# Side-chain changes in a minibinder for cellular retinoic acid-binding protein 1

Target, cellular retinoic acid-binding protein 1: MPNFAGNWKMRKSENFDELLKALGVNAMLRKVAVAAASNPQVEIRQDGDQFYIKTSTSVRTTEINFHIGEEFDEETVDGRKCKSLATWESENKIHCQQTLVDGDGPKTYWTRELNGDELTLTFGADDVVCTRVYVRE

Starting minibinder: MSPAERERRKAELRVEMGRLYERLFRLWDRIRKLRRKMREEGATEADRRELRELEEEFNRILRRFMRLYKELKQ

Co-folded model of the target and the binder:
């Protein structure tokens, strides 16, 4: 059974700026976000369906704790508060649906998919998908 | 500046940039919510004044972040 646990370093990122644009983030703030997101490292701890995910860049650290099937508090990529619900989409892929706590916006979700020593993170906003590929350290 | 002093300065820059990042996204969230209210419910003079104040603060913080970023990349 695949295990997401480990330390991961980002190898590839596609469409992050496009995702932020779809979320309505202005051009200058998108530059800030790109600068802040350089060289992310990820620590994942997993115990069955219980997950801890810590993402660190040079200027930010974020942490989420969740159990598959149980809603948790999160923020969308552009910092809006949401309720997140992670479920197994397949044996090796988690899909997380996000519902904004306050108001309207694009429909958002994320996925994390494990294939050997590659971890693929997607962020979706309506039709726009950002893909980030991490490798195990 | 010594290598040790330069690394200490870089660490200080990263901490401050992190604070500015969080503040920028919180300000942006307030700005877009206020703009939505003004669009959907009509703009009052108080709304317009608040928006200008938020936008001014946003731009000030943005300029500071970019200056620190430029220094960090030197």
């Amino acid at each position: 059974m695949p295990n997401f646990a480990g330390n991961w370093k980002m190898r590839k990122s596609e469409n992050f700026d496009e995702l932020l644009k779809a979320l309505g983030v202005n051009a200058m703030l998108r530059k800030v976000a790109v600068a802040a997101a350089s060289n992310p490292q990820v620590e994942i701890r997993q115990d069955g369906d219980q997950f801890y995910i810590k993402t660190s860049t040079s200027v930010r650290t974020t942490e989420i704790n969740f159990h598959i099937g149980e809603e948790f508090d999160e923020e969308t990529v552009d910092g809006r508060k949401c309720k997140s619900l992670a479920t197994w989409e397949s044996e090796n892929k988690i899909h997380c649906q996000q519902t904004l706590v306050d108001g309207d916006g694009p429909k958002t979700y994320w996925t994390r998919e494990l294939n050997g020593d590659e971890l693929t993170l997607t962020f979706g906003a309506d039709d726009v998908v950002c893909t980030r590929v991490y490798v195990r350290e | 500046m010594s290598p040790a002093e330069r690394e200490r300065r870089k660490a200080e820059l990263r901490v401050e940039m992190g604070r500015l990042y969080e503040r920028l996204f919180r300000l942006w969230d307030r700005i877009r919510k206020l703009r939505r209210k003004m669009r959907e419910e009509g703009a009052t003079e108080a709304d317009r004044r608040e928006l200008r104040e938020l936008e001014e603060e946003f731009n000030r913080i943005l300029r500071r972040f970019m200056r620190l970023y430029k220094e960090l990349k030197q």

All structures and binding outcomes described here were predicted by a model, not measured in a laboratory.

1. F25R put a positive charge in the binder's first helix, where phenylalanine had rested against target L29, A33 and D78. The variant ranked far worse than the starting design, which remained the current lead. Arginine formed a salt bridge with target E75 but sat near the positively charged target R60. Lost nonpolar packing and charge repulsion probably outweighed the new pairing.

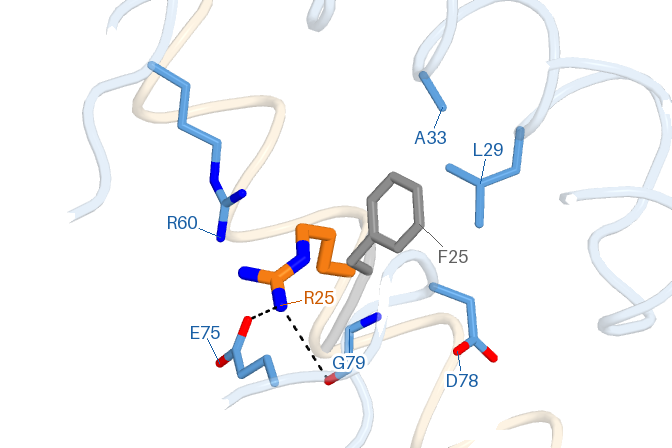
F25R, with the old side chain in gray, the new one in orange, and target L29, A33, R60, E75 and D78 in blue. Throughout, dashed lines are the polar contacts of just the one model drawn; the text counts only contacts that most of the models share.

2. R32D reversed the charge of a first-helix arginine that had formed a salt bridge with target D78 and lain against target R80. The predicted effect was strongly negative. The model could not place this binder reliably, so its new contacts were unknown. Plausibly, aspartate turned an attraction to the acidic D78 into repulsion.

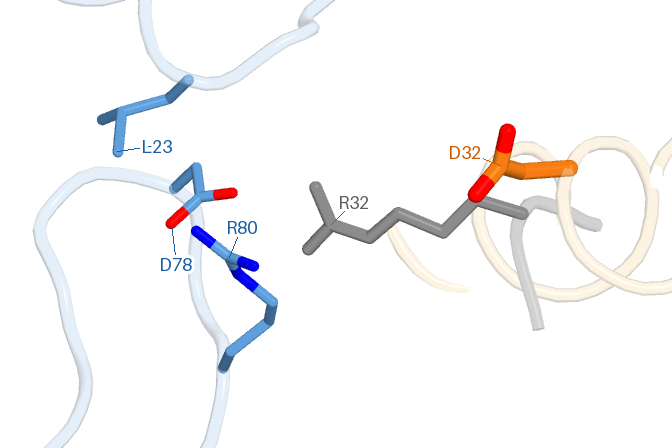
R32D, shown with target L23, D78 and R80.

3. E22R replaced a first-helix glutamate that had paired with target R60. The ranking stayed about the same, and the change was not kept. Arginine found no lasting partner on the target, which suggested that the original salt bridge contributed little.

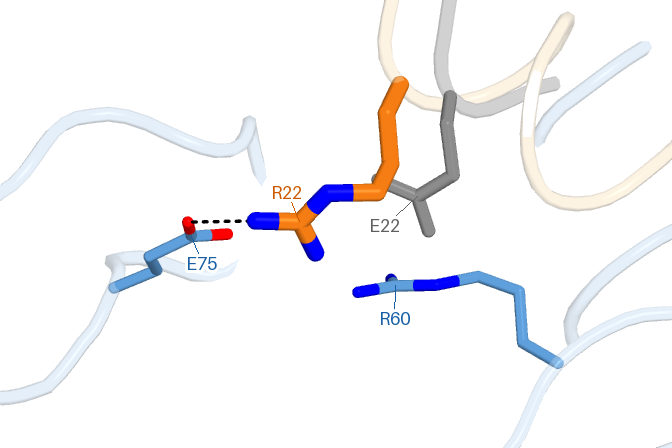
E22R, with target R60 and E75.

4. L24Y introduced an aromatic ring in the first helix, where leucine had touched L29 and V32 on a target helix. This variant was inferior by the score. Tyrosine reached the same residues, but binder Y21 and F25 lost target A33, and binder R32 lost its salt bridge to target D78. Although the second helix gained contacts, the extra bulk may have nudged the first out of position.

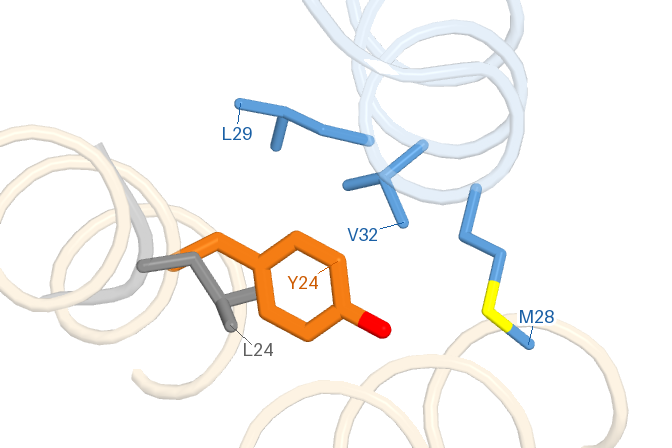
L24Y beside target M28, L29 and V32.

5. G18I added a branched side chain at a first-helix glycine that had only grazed target V59. The variant was predicted to bind more weakly. Isoleucine settled against V59, but binder Y21 lost target A33, and the salt bridges from binder E22 and K33 disappeared. There was perhaps too little room beside this target loop to fit isoleucine without shifting the helix.

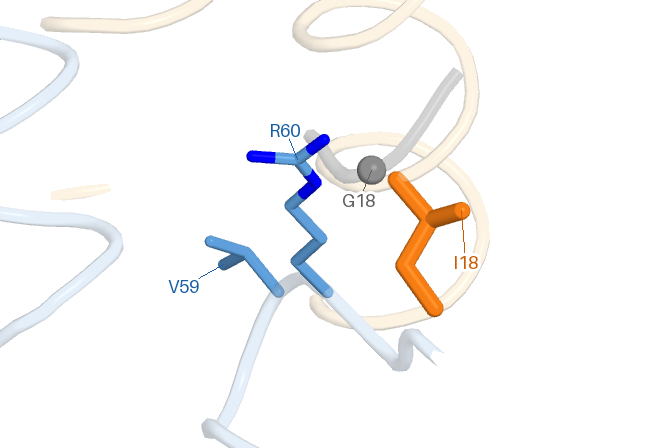
G18I, shown with target V59 and R60.

6. F25Q placed a neutral, polar side chain where the first-helix phenylalanine had met target L29, A33 and D78. It ranked far worse than the current lead. Glutamine hydrogen-bonded to the backbone of D78 but gave up the ring's packing. Since this change added no charge, the loss of a broad nonpolar surface seemed the likeliest cause shared with F25R.

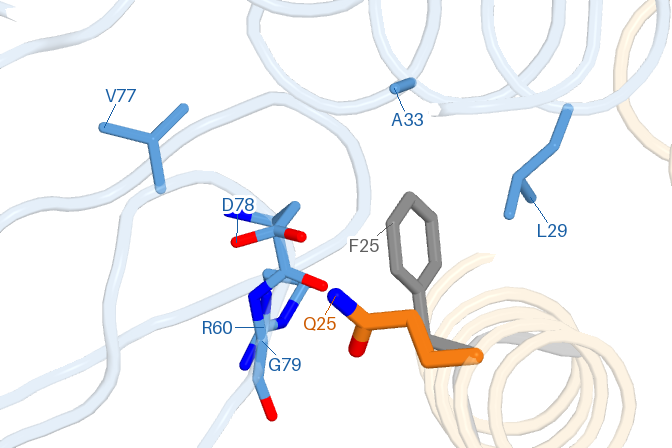
F25Q among target L29, A33, R60, V77, D78 and G79.

7. W28S shrank a first-helix tryptophan that had covered target V25, N26 and L29, where a loop meets a helix. The predicted effect was negative. Serine made only glancing contact with N26 and L29, and was probably too short to engage this stretch of the target.

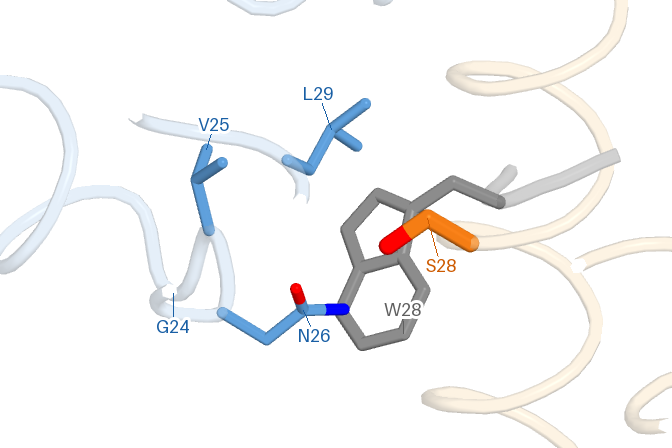
W28S, with target G24, V25, N26 and L29.

8. R26K kept the positive charge of a first-helix arginine that had paired with target E75 and hydrogen-bonded to the backbone of target G79. The variant was about level by the score, so the starting design stayed in place. Lysine held neither interaction, implying that both were dispensable.

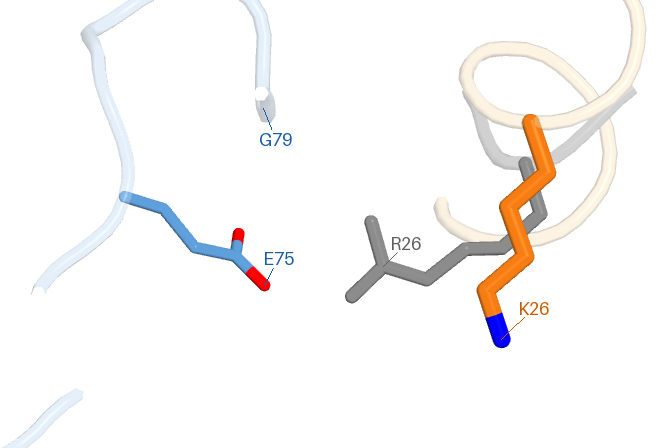
R26K, shown with target E75 and G79.

9. F25W enlarged the first-helix ring that had lain against target L29, A33 and D78. The variant was predicted to bind more tightly and became the current lead. Tryptophan kept L29 and D78 and reached target V25 in place of A33. Binder F58 gained target N26, and binder L62 and M66 gained target V32, while binder K33 lost its salt bridge. The broader ring likely filled this largely nonpolar patch more completely.

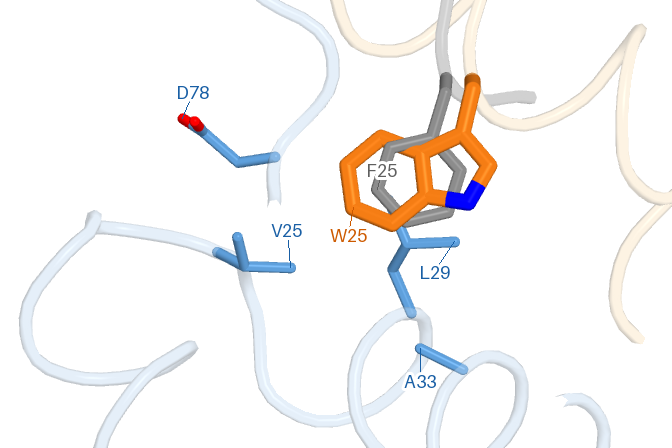
F25W among target V25, L29, A33 and D78.

10. L62A, made with F25W in place, trimmed a second-helix leucine that had touched target M28 and V32. It was superior by the score and was carried forward. Alanine retained only M28, but binder F58, F65 and M66 gained target M28, V59 and A35, respectively. A smaller side chain may have let the second helix settle closer, giving its neighbors better access.

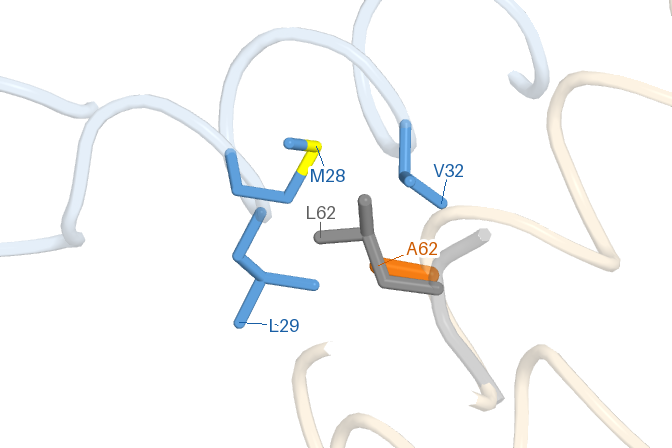
L62A beside target M28, L29 and V32.

11. F58L removed a second-helix ring that had contacted target N26, M28 and L29. The variant ranked better, and the current lead now carried F25W+L62A+F58L. Leucine touched only N26, while binder L24 picked up target L29 and binder W28 reached target G24. Less crowding around L29 possibly allowed the first helix to fit more snugly.

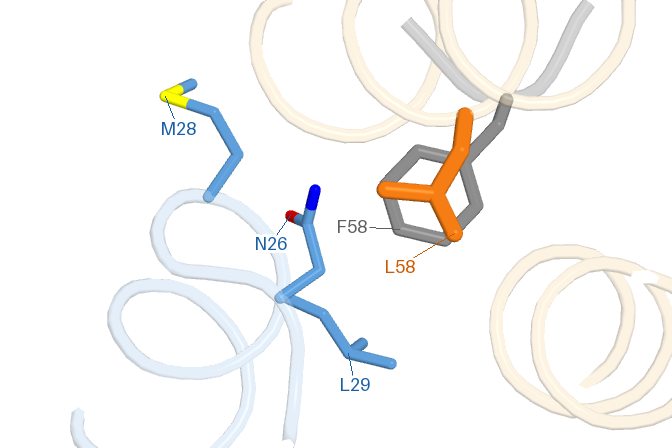
F58L, with target N26, M28 and L29.

12. L72A shortened a leucine near the end of the second helix that had just brushed target S58. Predicted binding was essentially unchanged, and the current lead stood. Alanine had no stable target contact, as might be expected at the edge of the interface. A salt bridge appeared between binder R36 and target D102, without evident benefit.

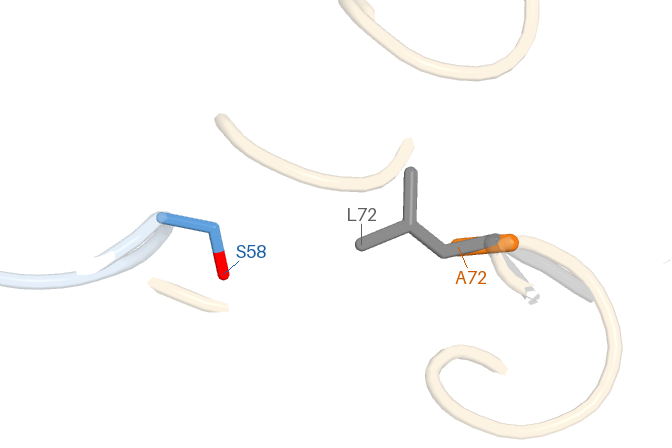
L72A, shown with target S58.

13. Y69L replaced a second-helix tyrosine that had leaned on target A35 and hydrogen-bonded to target S38. The variant ranked alongside the current lead and was not adopted. Leucine only skimmed A35 and had no hydroxyl to offer S38. That bond was probably worth little, as is common where water can take a partner's place.

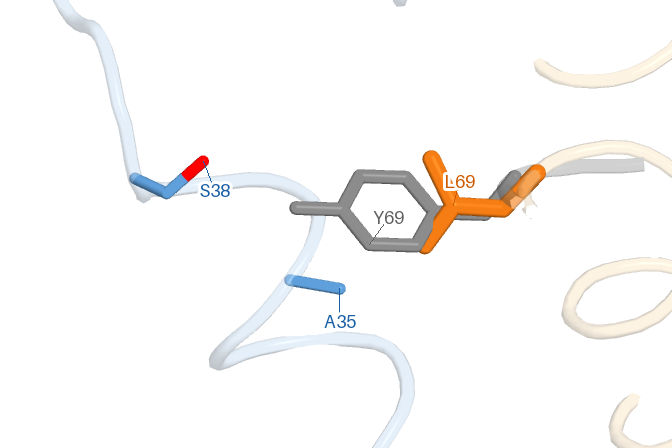
Y69L beside target A35 and S38.

14. Y21E put an acid in the first helix, where tyrosine had contacted target V32, A36, V59 and R60. The predicted effect was roughly neutral, and tyrosine stayed. Glutamate formed a salt bridge with R60, while binder F65 traded target V59 for A36. The charge pair may have compensated for the lost ring packing.

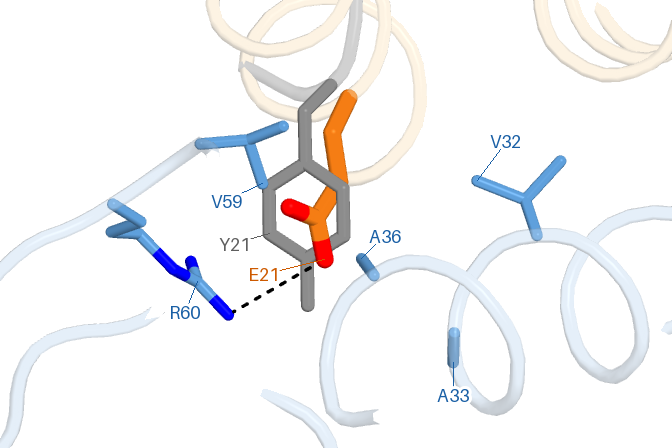
Y21E among target V32, A33, A36, V59 and R60.

15. R48E reversed a charge at a second-helix position with no persistent target contact. By the score, little separated it from the current lead, which was retained. Glutamate also found no partner, presumably because the position lay too far from the target. Binder R63 gained contact with target M28, to no clear effect.

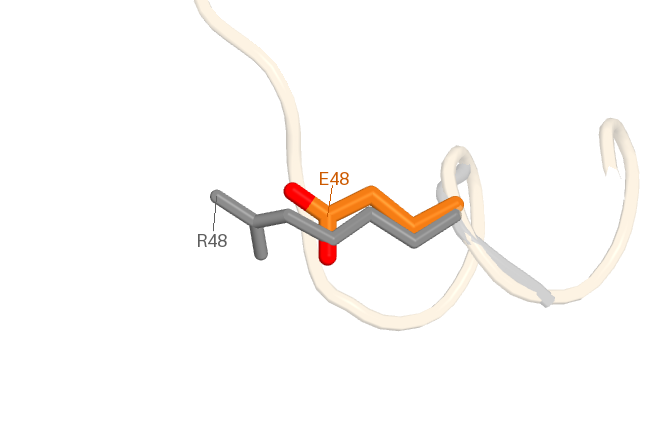
R48E, with no target residue near enough to be drawn.

16. W28Q substituted glutamine for the first-helix tryptophan, which by then spanned target G24, V25, N26 and L29. The variant ranked about the same and was not kept. Glutamine hydrogen-bonded to the backbone of G24 and N26 and still touched V25 and L29. Binder N59 also bonded to N26, while binder R32 lost its hydrogen bond to the target D78 backbone. Unlike serine, glutamine apparently had enough reach to replace some packing with polar contacts.

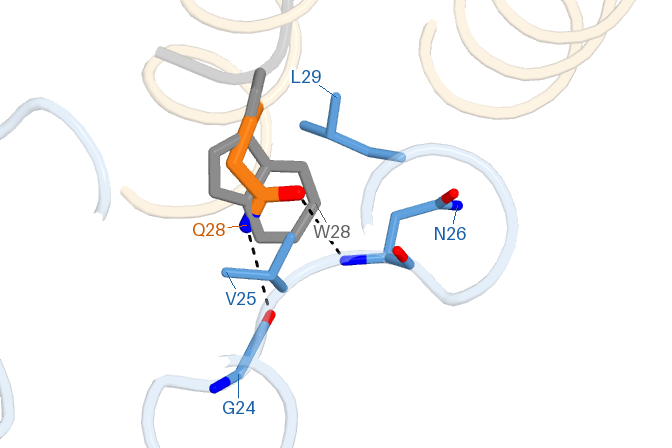
W28Q, with target G24, V25, N26 and L29.

17. L24V shortened the first-helix leucine lying against target L29 and V32. Predicted binding hardly moved, leaving the current lead intact. Valine kept only L29, binder W25 lost target V25, and binder R36 paired with target D102. Taken with L24Y, this suggested that the position tolerated a smaller side chain more readily than a larger one.

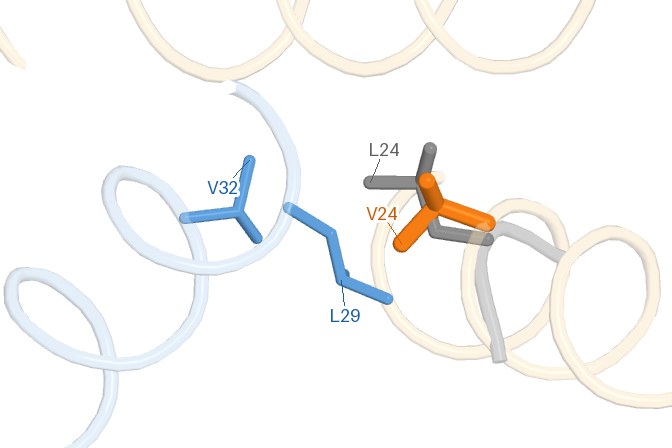
L24V beside target L29 and V32.

18. A62W placed tryptophan in the second helix, where alanine had touched target M28. The variant ranked worse, and alanine was retained. Tryptophan contacted target M28 and V32 and hydrogen-bonded to the M28 backbone, and binder L58 gained contacts too. However, binder L24 lost target L29 and binder W28 lost target G24. Bulk here probably disturbed the fit of the first helix, consistent with alanine having outranked leucine.

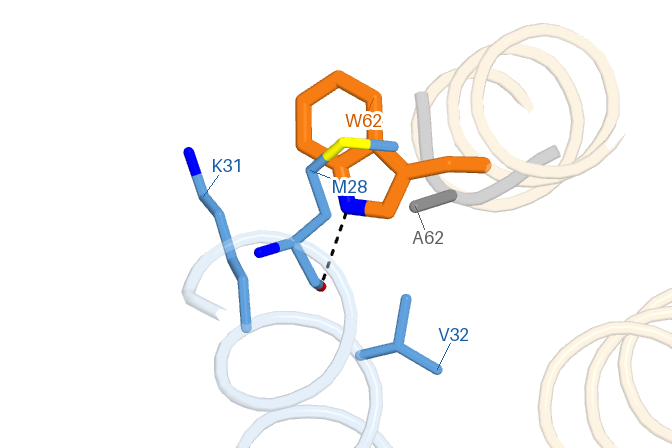
A62W, shown with target M28, K31 and V32.

The best design overall carried F25W+F58L+L62A. It ranked far better than the starting design, and its interface was predicted with confidence.

Final sequence: MSPAERERRKAELRVEMGRLYERLWRLWDRIRKLRRKMREEGATEADRRELRELEEELNRIARRFMRLYKELKQ

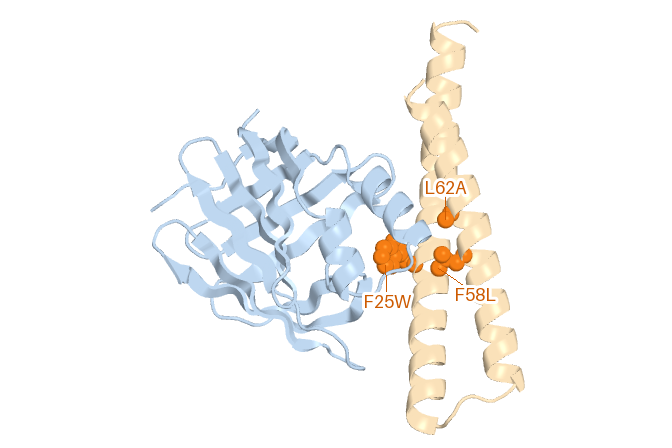
The whole final complex, with the target in pale blue, the binder in pale orange and side chains that differ from the start as orange spheres.

For this target, the predictions favored a large aromatic side chain at binder position 25, against target V25, L29 and D78, and arginine at binder position 32 to pair with D78. Binder position 28 needed enough reach to engage the target loop from G24 to N26, which either tryptophan or glutamine supplied. Binder position 21 accepted a tyrosine that packed broadly or a glutamate that paired with target R60.

Along the target helix bearing M28, L29 and V32, modest nonpolar binder residues fared best: alanine at 62, leucine at 58, and leucine or valine at 24. Binder R14, M17, F65 and M66 also lined the modelled interface but were never varied, while the changes at 22, 26, 48, 69 and 72 mattered little.

On the binder, the predictions argued against arginine or glutamine at 25, an acid at 32, a side chain as short as serine at 28, and added bulk at 18, 24 or 62. They favored side chains that filled their own patch of the target while leaving the rest of the binder room to fit.